The target is a bacterial stress-response A/B barrel domain-containing protein: MIRHIVMFSAKTPADLAAVRDGLAILGGIPHARRFEVGTNTKRDALSSDVDLIVYAEFDDEAALAAYKADPLYAESIARVRHLRDLRVVADYVVEDAVIADRRG

The starting binder is an antibody Fv: VH: EVQLVESGGGLVQPGGSLRLSCAASGFTIRFRLMNWVRQAPGKGLEWVGQIQGIQEGGTTHYAESVKGRFTISRDDSKNSLYLQMNSLKTEDTAVYYCARGGSDENSVRYYWGQGTTVTVSS VL: DIVMTQTPLSLSVTPGQPASISCKSSQSLLNSKGYTLLNWVLQKPGQSPQRLIYEVSYRDSGVPDRFSGSGSGTDFTLKISRVEAEDVGVYYCMQTLEYLTFGQGTKLEIK

Structure prediction before any mutation:
Amino acid sequence: MIRHIVMFSAKTPADLAAVRDGLAILGGIPHARRFEVGTNTKRDALSSDVDLIVYAEFDDEAALAAYKADPLYAESIARVRHLRDLRVVADYVVEDAVIADRRG
Amino acid sequence: EVQLVESGGGLVQPGGSLRLSCAASGFTIRFRLMNWVRQAPGKGLEWVGQIQGIQEGGTTHYAESVKGRFTISRDDSKNSLYLQMNSLKTEDTAVYYCARGGSDENSVRYYWGQGTTVTVSS
Amino acid sequence: DIVMTQTPLSLSVTPGQPASISCKSSQSLLNSKGYTLLNWVLQKPGQSPQRLIYEVSYRDSGVPDRFSGSGSGTDFTLKISRVEAEDVGVYYCMQTLEYLTFGQGTKLEIK
Repeated sequence: MIRHIVMFSAKTPADLAAVRDGLAILGGIPHARRFEVGTNTKRDALSSDVDLIVYAEFDDEAALAAYKADPLYAESIARVRHLRDLRVVADYVVEDAVIADRRG
Repeated sequence: EVQLVESGGGLVQPGGSLRLSCAASGFTIRFRLMNWVRQAPGKGLEWVGQIQGIQEGGTTHYAESVKGRFTISRDDSKNSLYLQMNSLKTEDTAVYYCARGGSDENSVRYYWGQGTTVTVSS
Repeated sequence: DIVMTQTPLSLSVTPGQPASISCKSSQSLLNSKGYTLLNWVLQKPGQSPQRLIYEVSYRDSGVPDRFSGSGSGTDFTLKISRVEAEDVGVYYCMQTLEYLTFGQGTKLEIK
């Protein structure tokens, strides 16, 4: 399983809603088992540059590739690229992660 | 709002050293392509060098005219970019600007600081 | 190095008249994602460079619509439909495909 994390900022505060809405159309792509667009609380001083987070889960690399190949993916880029500033992507394989469960 | 404020300019003799700083606010330099650009008196803009954002490997590149003499670094805890200038020559006399690039190949906007003046003279 | 060549190097314009600045690059500025990485910056007298046009034709925030950019490949143009006194300064084209290189600058004056 792959966890796909993308951090964004809006070009200006006025652009934030349009960026969020443009990212939200990604939720219509059927290849993710879970999809979220979250708003950064900015309580941590190190995260003040980040406005929005896209979080998505995929069964495998093929599902992630199909997500990126979907027409809605290109549409989201087209809506967002002139309104956003920061975009940073991180992917990790859950089976390779260090996991600490508190429930036993 | 994105702001870049350069400091550390001054008068220095040929062969001397100087360190320039660029304090950033309104964004985190860690993930941005950061550049130094200079402008000699009465001349156009000239690229000096860059440091990539950490997601791109954080590597540095320099113009041939300064390679081996200038070093770009950053301090994420201070959100600041630095230019260490060694073996300074009179032709290094210029206003030095810090310029912010994008976080990926889809970002094309550049932001500019106000500049700091370096004078290399006997 | 990508060489950027601007013409003219100096331009004197009656207020209200149009102005046109040409920029040519030594190679295509199209990146692998299909974006053309050509920008225009304005340096007003005594000021630092400021953003004007990015990606050939997109006006930055606060830039009046009398400014327009066009071009493709290696040939680019900045136009001002009606020059105003506040437009005085030096205009640079700037490529960002391979590091940064700048045209020589075009000084715009009001006559």

The site centres on a target stretch running from helical Arg81, through a loop bearing His82 and Arg84, into the strand from Asp85 to Val89. Target Lys11, Asp49 and Ile77 lie nearby. Numbering is sequential along each chain and follows no antibody scheme. Every structure and outcome here is computed, not measured.

## Variant 1: heavy 32

Q: Heavy Arg32 forms salt bridges with target Asp49 and Asp85 and rests against Leu86. Would mutating arginine 32 to tyrosine hurt the binder's grip?

A: No, predicted binding improves, and this becomes the best design so far. Tyr32 gives up the salt bridges but keeps target Leu86, while heavy Gln55 reaches target Val88 and heavy Ser103 hydrogen-bonds to the backbone of target Asp85. A ring may suit this partly nonpolar spot better than a charge.

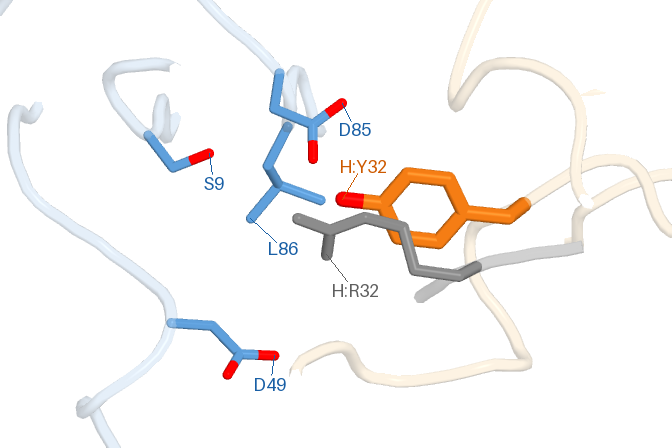
Heavy arginine 32 (gray) to tyrosine (orange), with target Ser9, Asp49, Asp85 and Leu86 in blue. In every panel, a dashed line is a polar contact in that particular model; a bond that most other predictions lack is treated as absent in the text.

## Variant 2: heavy 104 and 106

Q: Heavy Asp104 pairs with target Arg84 and Arg87. Heavy Asn106 touches target Ile77, and its backbone hydrogen-bonds to Arg81. Does binding rise with aspartate 104 to alanine plus asparagine 106 to aspartate?

A: No, it is predicted to fall sharply, and the binder cannot be placed reliably. Removing the acid between two arginines is a plausible cause, though that mutation is not tested alone.

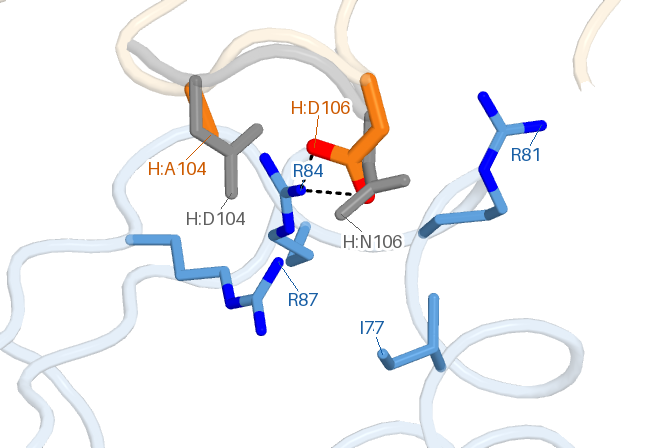
Heavy aspartate 104 to alanine and asparagine 106 to aspartate, with target Ile77, Arg81, Arg84 and Arg87.

## Variant 3: heavy 104 and light 58

Q: Heavy Asp104 holds those same arginines, and light Tyr58 lies against target His82. Does heavy aspartate 104 to glutamate, with light tyrosine 58 to leucine, favour or disfavour binding?

A: It strongly disfavours predicted binding, and no dependable arrangement emerges. The charge is preserved, so the acid's length, the lost ring or both may matter.

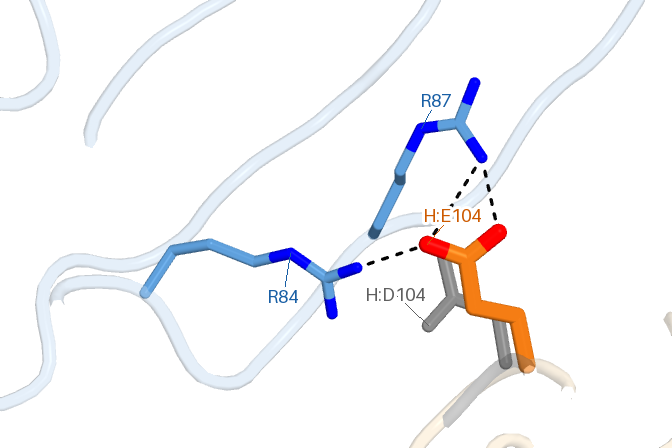
Heavy aspartate 104 to glutamate, with target Arg84 and Arg87.

## Variant 4: heavy 106

Q: Heavy Asn106 contacts target Ile77 and Arg81. Were the binder to carry asparagine 106 to aspartate alone, how would it fare?

A: Likely worse than the best design so far. Asp106 gains a salt bridge to target Arg84 but leaves Ile77, and the binder shifts. Heavy Thr28 loses its hydrogen bonds to target Asp49, heavy Phe31 loses target Leu86, and heavy Arg109 pairs with target Asp85 but nears the like-charged Arg84. In this setting, the shift seems to cost more than the new bridges return.

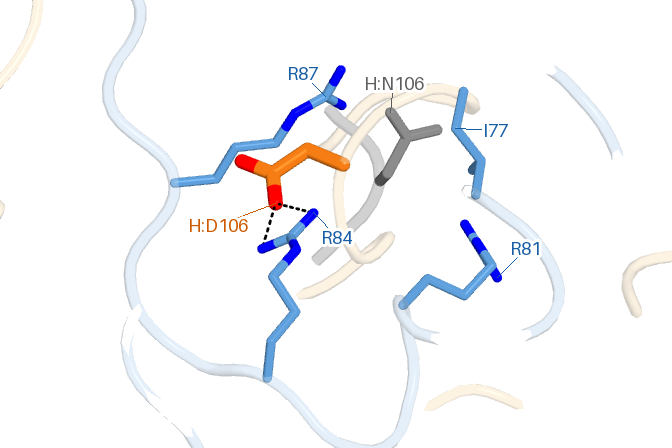
Heavy asparagine 106 to aspartate, with target Ile77, Arg81, Arg84 and Arg87.

## Variant 5: heavy 31 and light 55

Q: Heavy Phe31 covers target Leu86 and Val88, and light Glu55 pairs with target Arg81. Would heavy phenylalanine 31 to leucine plus light glutamate 55 to arginine hurt the grip?

A: Yes, predicted binding weakens greatly, leaving the contacts uncertain. An arginine facing an arginine probably repels, and the smaller leucine may add to the loss.

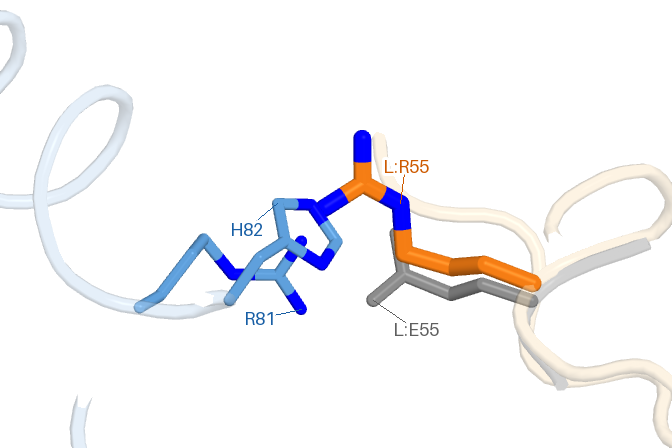
Light glutamate 55 to arginine, laid onto the earlier design's pose, with target Arg81 and His82.

## Variant 6: heavy 27

Q: Heavy Phe27 only grazes target Asp49. Does binding rise after mutating phenylalanine 27 to serine?

A: No, predicted binding stays about flat, and the mutation is not kept. Serine is just as marginal a contact, suggesting that this side chain contributes little. Heavy Thr28 settles against target Asp49 and heavy Ser107 bonds to target Arg84, without evident benefit.

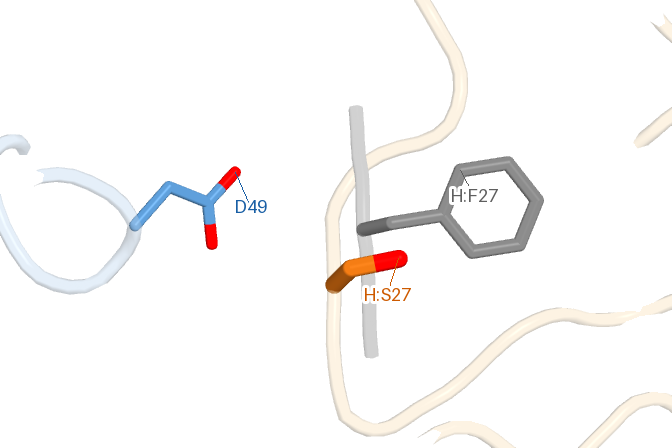
Heavy phenylalanine 27 to serine, with target Asp49.

## Variant 7: heavy 31 and 106

Q: Heavy Phe31 sits on target Leu86 and Val88, and heavy Asn106 meets target Ile77 and Arg81. Does phenylalanine 31 to tyrosine, with asparagine 106 to aspartate, favour or disfavour binding?

A: It disfavours binding in the prediction, with no trustworthy placement to explain why. The aspartate already fares worse alone, so the effect of tyrosine's hydroxyl is unclear.

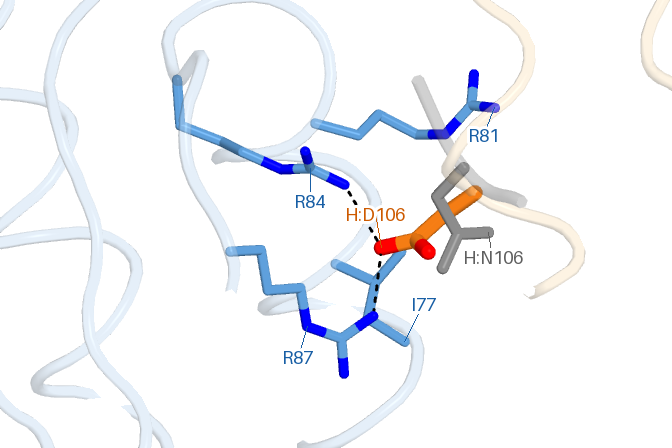
Heavy asparagine 106 to aspartate, with target Ile77, Arg81, Arg84 and Arg87.

## Variant 8: heavy 32 and 55

Q: Heavy Tyr32 touches target Leu86, while heavy Gln55 touches target Val88 and hydrogen-bonds to the Val89 backbone. How would the binder fare with tyrosine 32 to lysine and glutamine 55 to methionine?

A: Likely worse than the best design so far. The new contacts are uncertain, but lysine lacks the ring and methionine lacks the hydrogen-bonding amide, so either could be responsible.

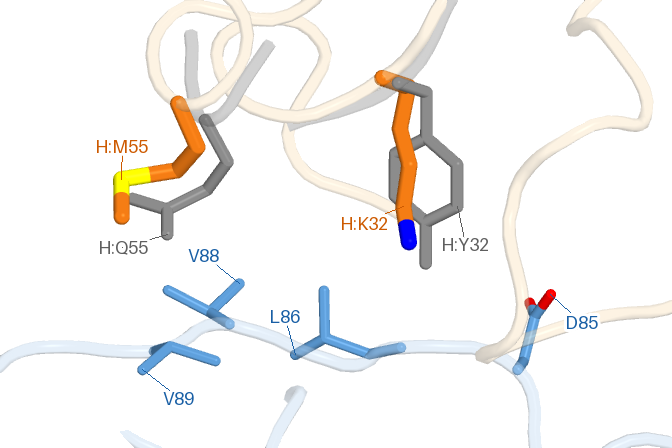
Heavy tyrosine 32 to lysine and glutamine 55 to methionine, laid onto the earlier design's pose, with target Asp85, Leu86, Val88 and Val89.

## Variant 9: heavy 106 and 108

Q: Heavy Asn106 contacts target Ile77 and Arg81, and heavy Val108 just brushes that arginine. Would asparagine 106 to phenylalanine plus valine 108 to glutamine hurt the grip?

A: No, modelled binding improves, and both mutations carry forward. Phe106 keeps the asparagine's contacts, while Gln108 has no lasting partner. Heavy Ser107 gains hydrogen bonds to the target backbone at Arg81 and Arg84, and heavy Arg109 trades the backbone of target His82 for that of Arg81. The loop may sit better, though neither mutation can take sole credit.

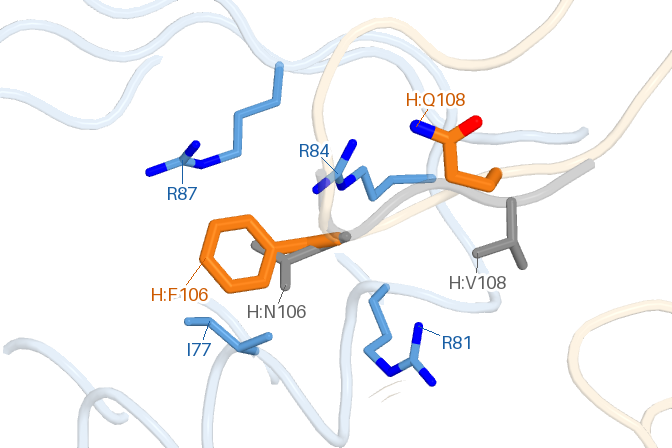
Heavy asparagine 106 to phenylalanine and valine 108 to glutamine, with target Ile77, Arg81, Arg84 and Arg87.

## Variant 10: heavy 109

Q: Heavy Arg109 pairs with target Asp85 and bonds to the backbone of Arg81 and Arg84, but lies near the target's positive Lys11. Does binding rise with arginine 109 to glutamate?

A: No, computed binding stays about level, so arginine remains. Glu109 forms a salt bridge with target Lys11, but the arginine's bonds and heavy Ser107's bonds to the target backbone disappear. Gains and losses appear to cancel.

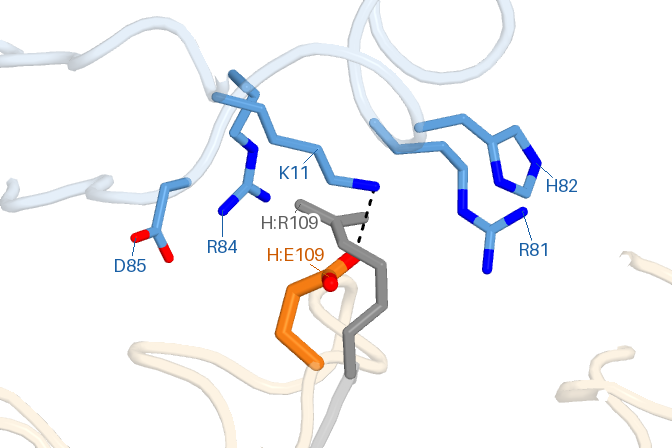
Heavy arginine 109 to glutamate, with target Lys11, Arg81, His82, Arg84 and Asp85.

## Variant 11: heavy 55 and light 54

Q: Heavy Gln55 touches target Val88 and bonds to the backbone of Arg87 and Val89. Light Tyr54, a framework residue, leans on and hydrogen-bonds to target His82. Does heavy glutamine 55 to glutamate, with light tyrosine 54 to serine, favour or disfavour binding?

A: It disfavours predicted binding. Glu55 keeps only the Val88 contact, and Ser54 scarcely reaches His82. Glutamate cannot donate hydrogen bonds as an amide does, and serine is short, so both may contribute.

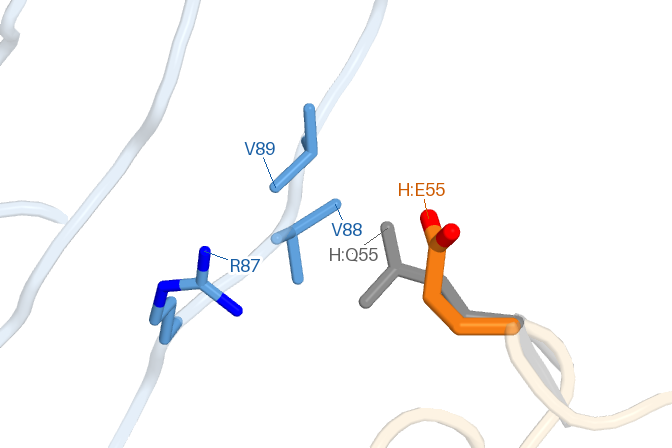
Heavy glutamine 55 to glutamate, with target Arg87, Val88 and Val89.

## Variant 12: heavy 109

Q: Heavy Arg109 still holds target Asp85 and the nearby backbone, close to target Lys11. Were the binder to carry arginine 109 to threonine, how would it fare?

A: Likely better, making this the best design so far. Thr109 hydrogen-bonds to target Asp85, and heavy Tyr32 settles against that aspartate while losing a bond to the backbone of target Leu86. A small, neutral side chain plausibly keeps a hold on Asp85 without repelling Lys11.

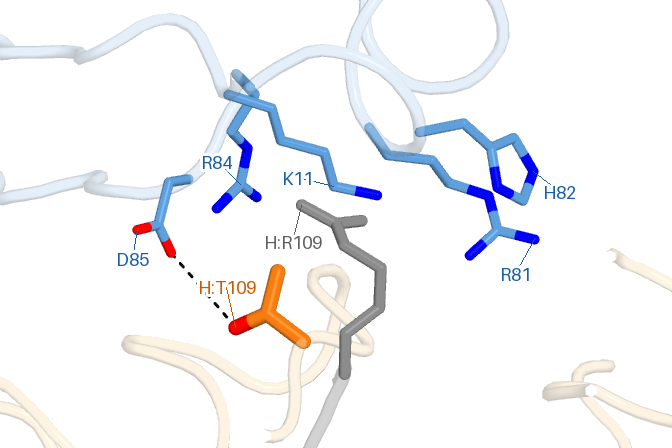
Heavy arginine 109 to threonine, with target Lys11, Arg81, His82, Arg84 and Asp85.

## Variant 13: heavy 31

Q: Heavy Phe31 spans target Leu86 and Val88. Would phenylalanine 31 to valine hurt the grip?

A: Yes, binding is expected to weaken. Valine touches only Val88 and seems too short to cover the whole hydrophobic patch.

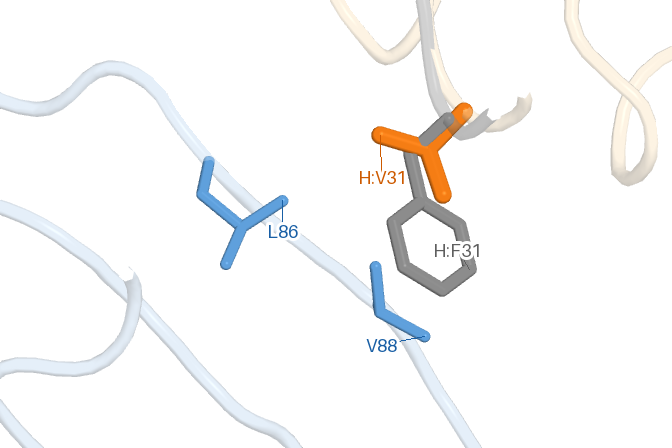
Heavy phenylalanine 31 to valine, with target Leu86 and Val88.

## Variant 14: heavy 109

Q: Heavy Thr109 hydrogen-bonds to target Asp85. Does binding rise with threonine 109 to phenylalanine?

A: No, predicted binding falls. The ring finds no stable contact, probably because a bulky nonpolar group offers little to this charged patch.

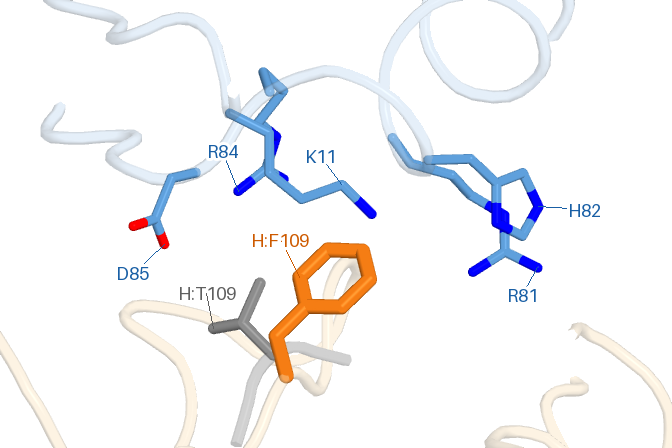
Heavy threonine 109 to phenylalanine, with target Lys11, Arg81, His82, Arg84 and Asp85.

## Variant 15: heavy 106 and 108

Q: Heavy Phe106 contacts target Ile77 and Arg81, while heavy Gln108 has no consistent target partner. Does phenylalanine 106 to aspartate, with glutamine 108 to valine, favour or disfavour binding?

A: It favours predicted binding, and both mutations are kept. Asp106 retains those contacts and adds a salt bridge to target Arg87, while Val108 nestles against target Arg81 and His82. This design differs from variant 4 only in having threonine for arginine at heavy 109, which suggests that how the aspartate fits depends on its neighbours.

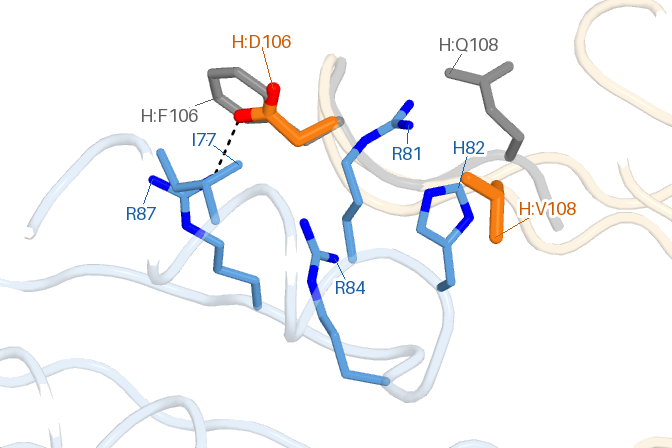
Heavy phenylalanine 106 to aspartate and glutamine 108 to valine, with target Ile77, Arg81, His82, Arg84 and Arg87.

## What this target wants

Variant 15 is the best overall, predicted to bind far better than the start through a confidently modelled interface. Its net mutations are heavy arginine 32 to tyrosine, asparagine 106 to aspartate and arginine 109 to threonine.

Its sequence is: VH: EVQLVESGGGLVQPGGSLRLSCAASGFTIRFYLMNWVRQAPGKGLEWVGQIQGIQEGGTTHYAESVKGRFTISRDDSKNSLYLQMNSLKTEDTAVYYCARGGSDEDSVTYYWGQGTTVTVSS VL: DIVMTQTPLSLSVTPGQPASISCKSSQSLLNSKGYTLLNWVLQKPGQSPQRLIYEVSYRDSGVPDRFSGSGSGTDFTLKISRVEAEDVGVYYCMQTLEYLTFGQGTKLEIK

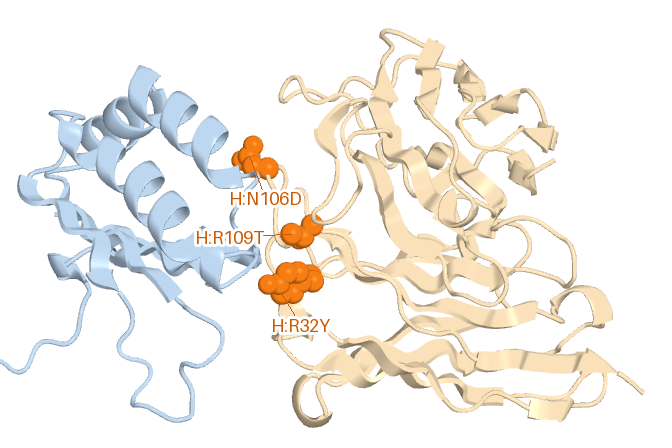
The final complex, with the target pale blue, the binder pale orange and side chains that differ from the start as orange spheres.

Along the target strand, the predictions favour aromatic rings at heavy 31 and 32 over Leu86 and Val88, and an amide at heavy 55 for the backbone. Target Asp85 is served by heavy Arg100 and a small, neutral hydrogen-bond donor at heavy 109. Target Arg84 and Arg87 suit aspartate at heavy 104, joined by another at heavy 106 when heavy Val108 and Thr109 accompany it. The best designs also retain light Tyr35 and Glu55 at target Arg81, and light Tyr54 and Tyr58 at target His82, though none is tested alone.

The predictions discourage shrinking heavy 31, placing a large nonpolar group at heavy 109, and combining heavy Asp106 with Arg109. The steepest predicted losses come from paired mutations that alter heavy Asp104 or reverse the charge of light Glu55, so these acids facing the target's arginines are best left in place.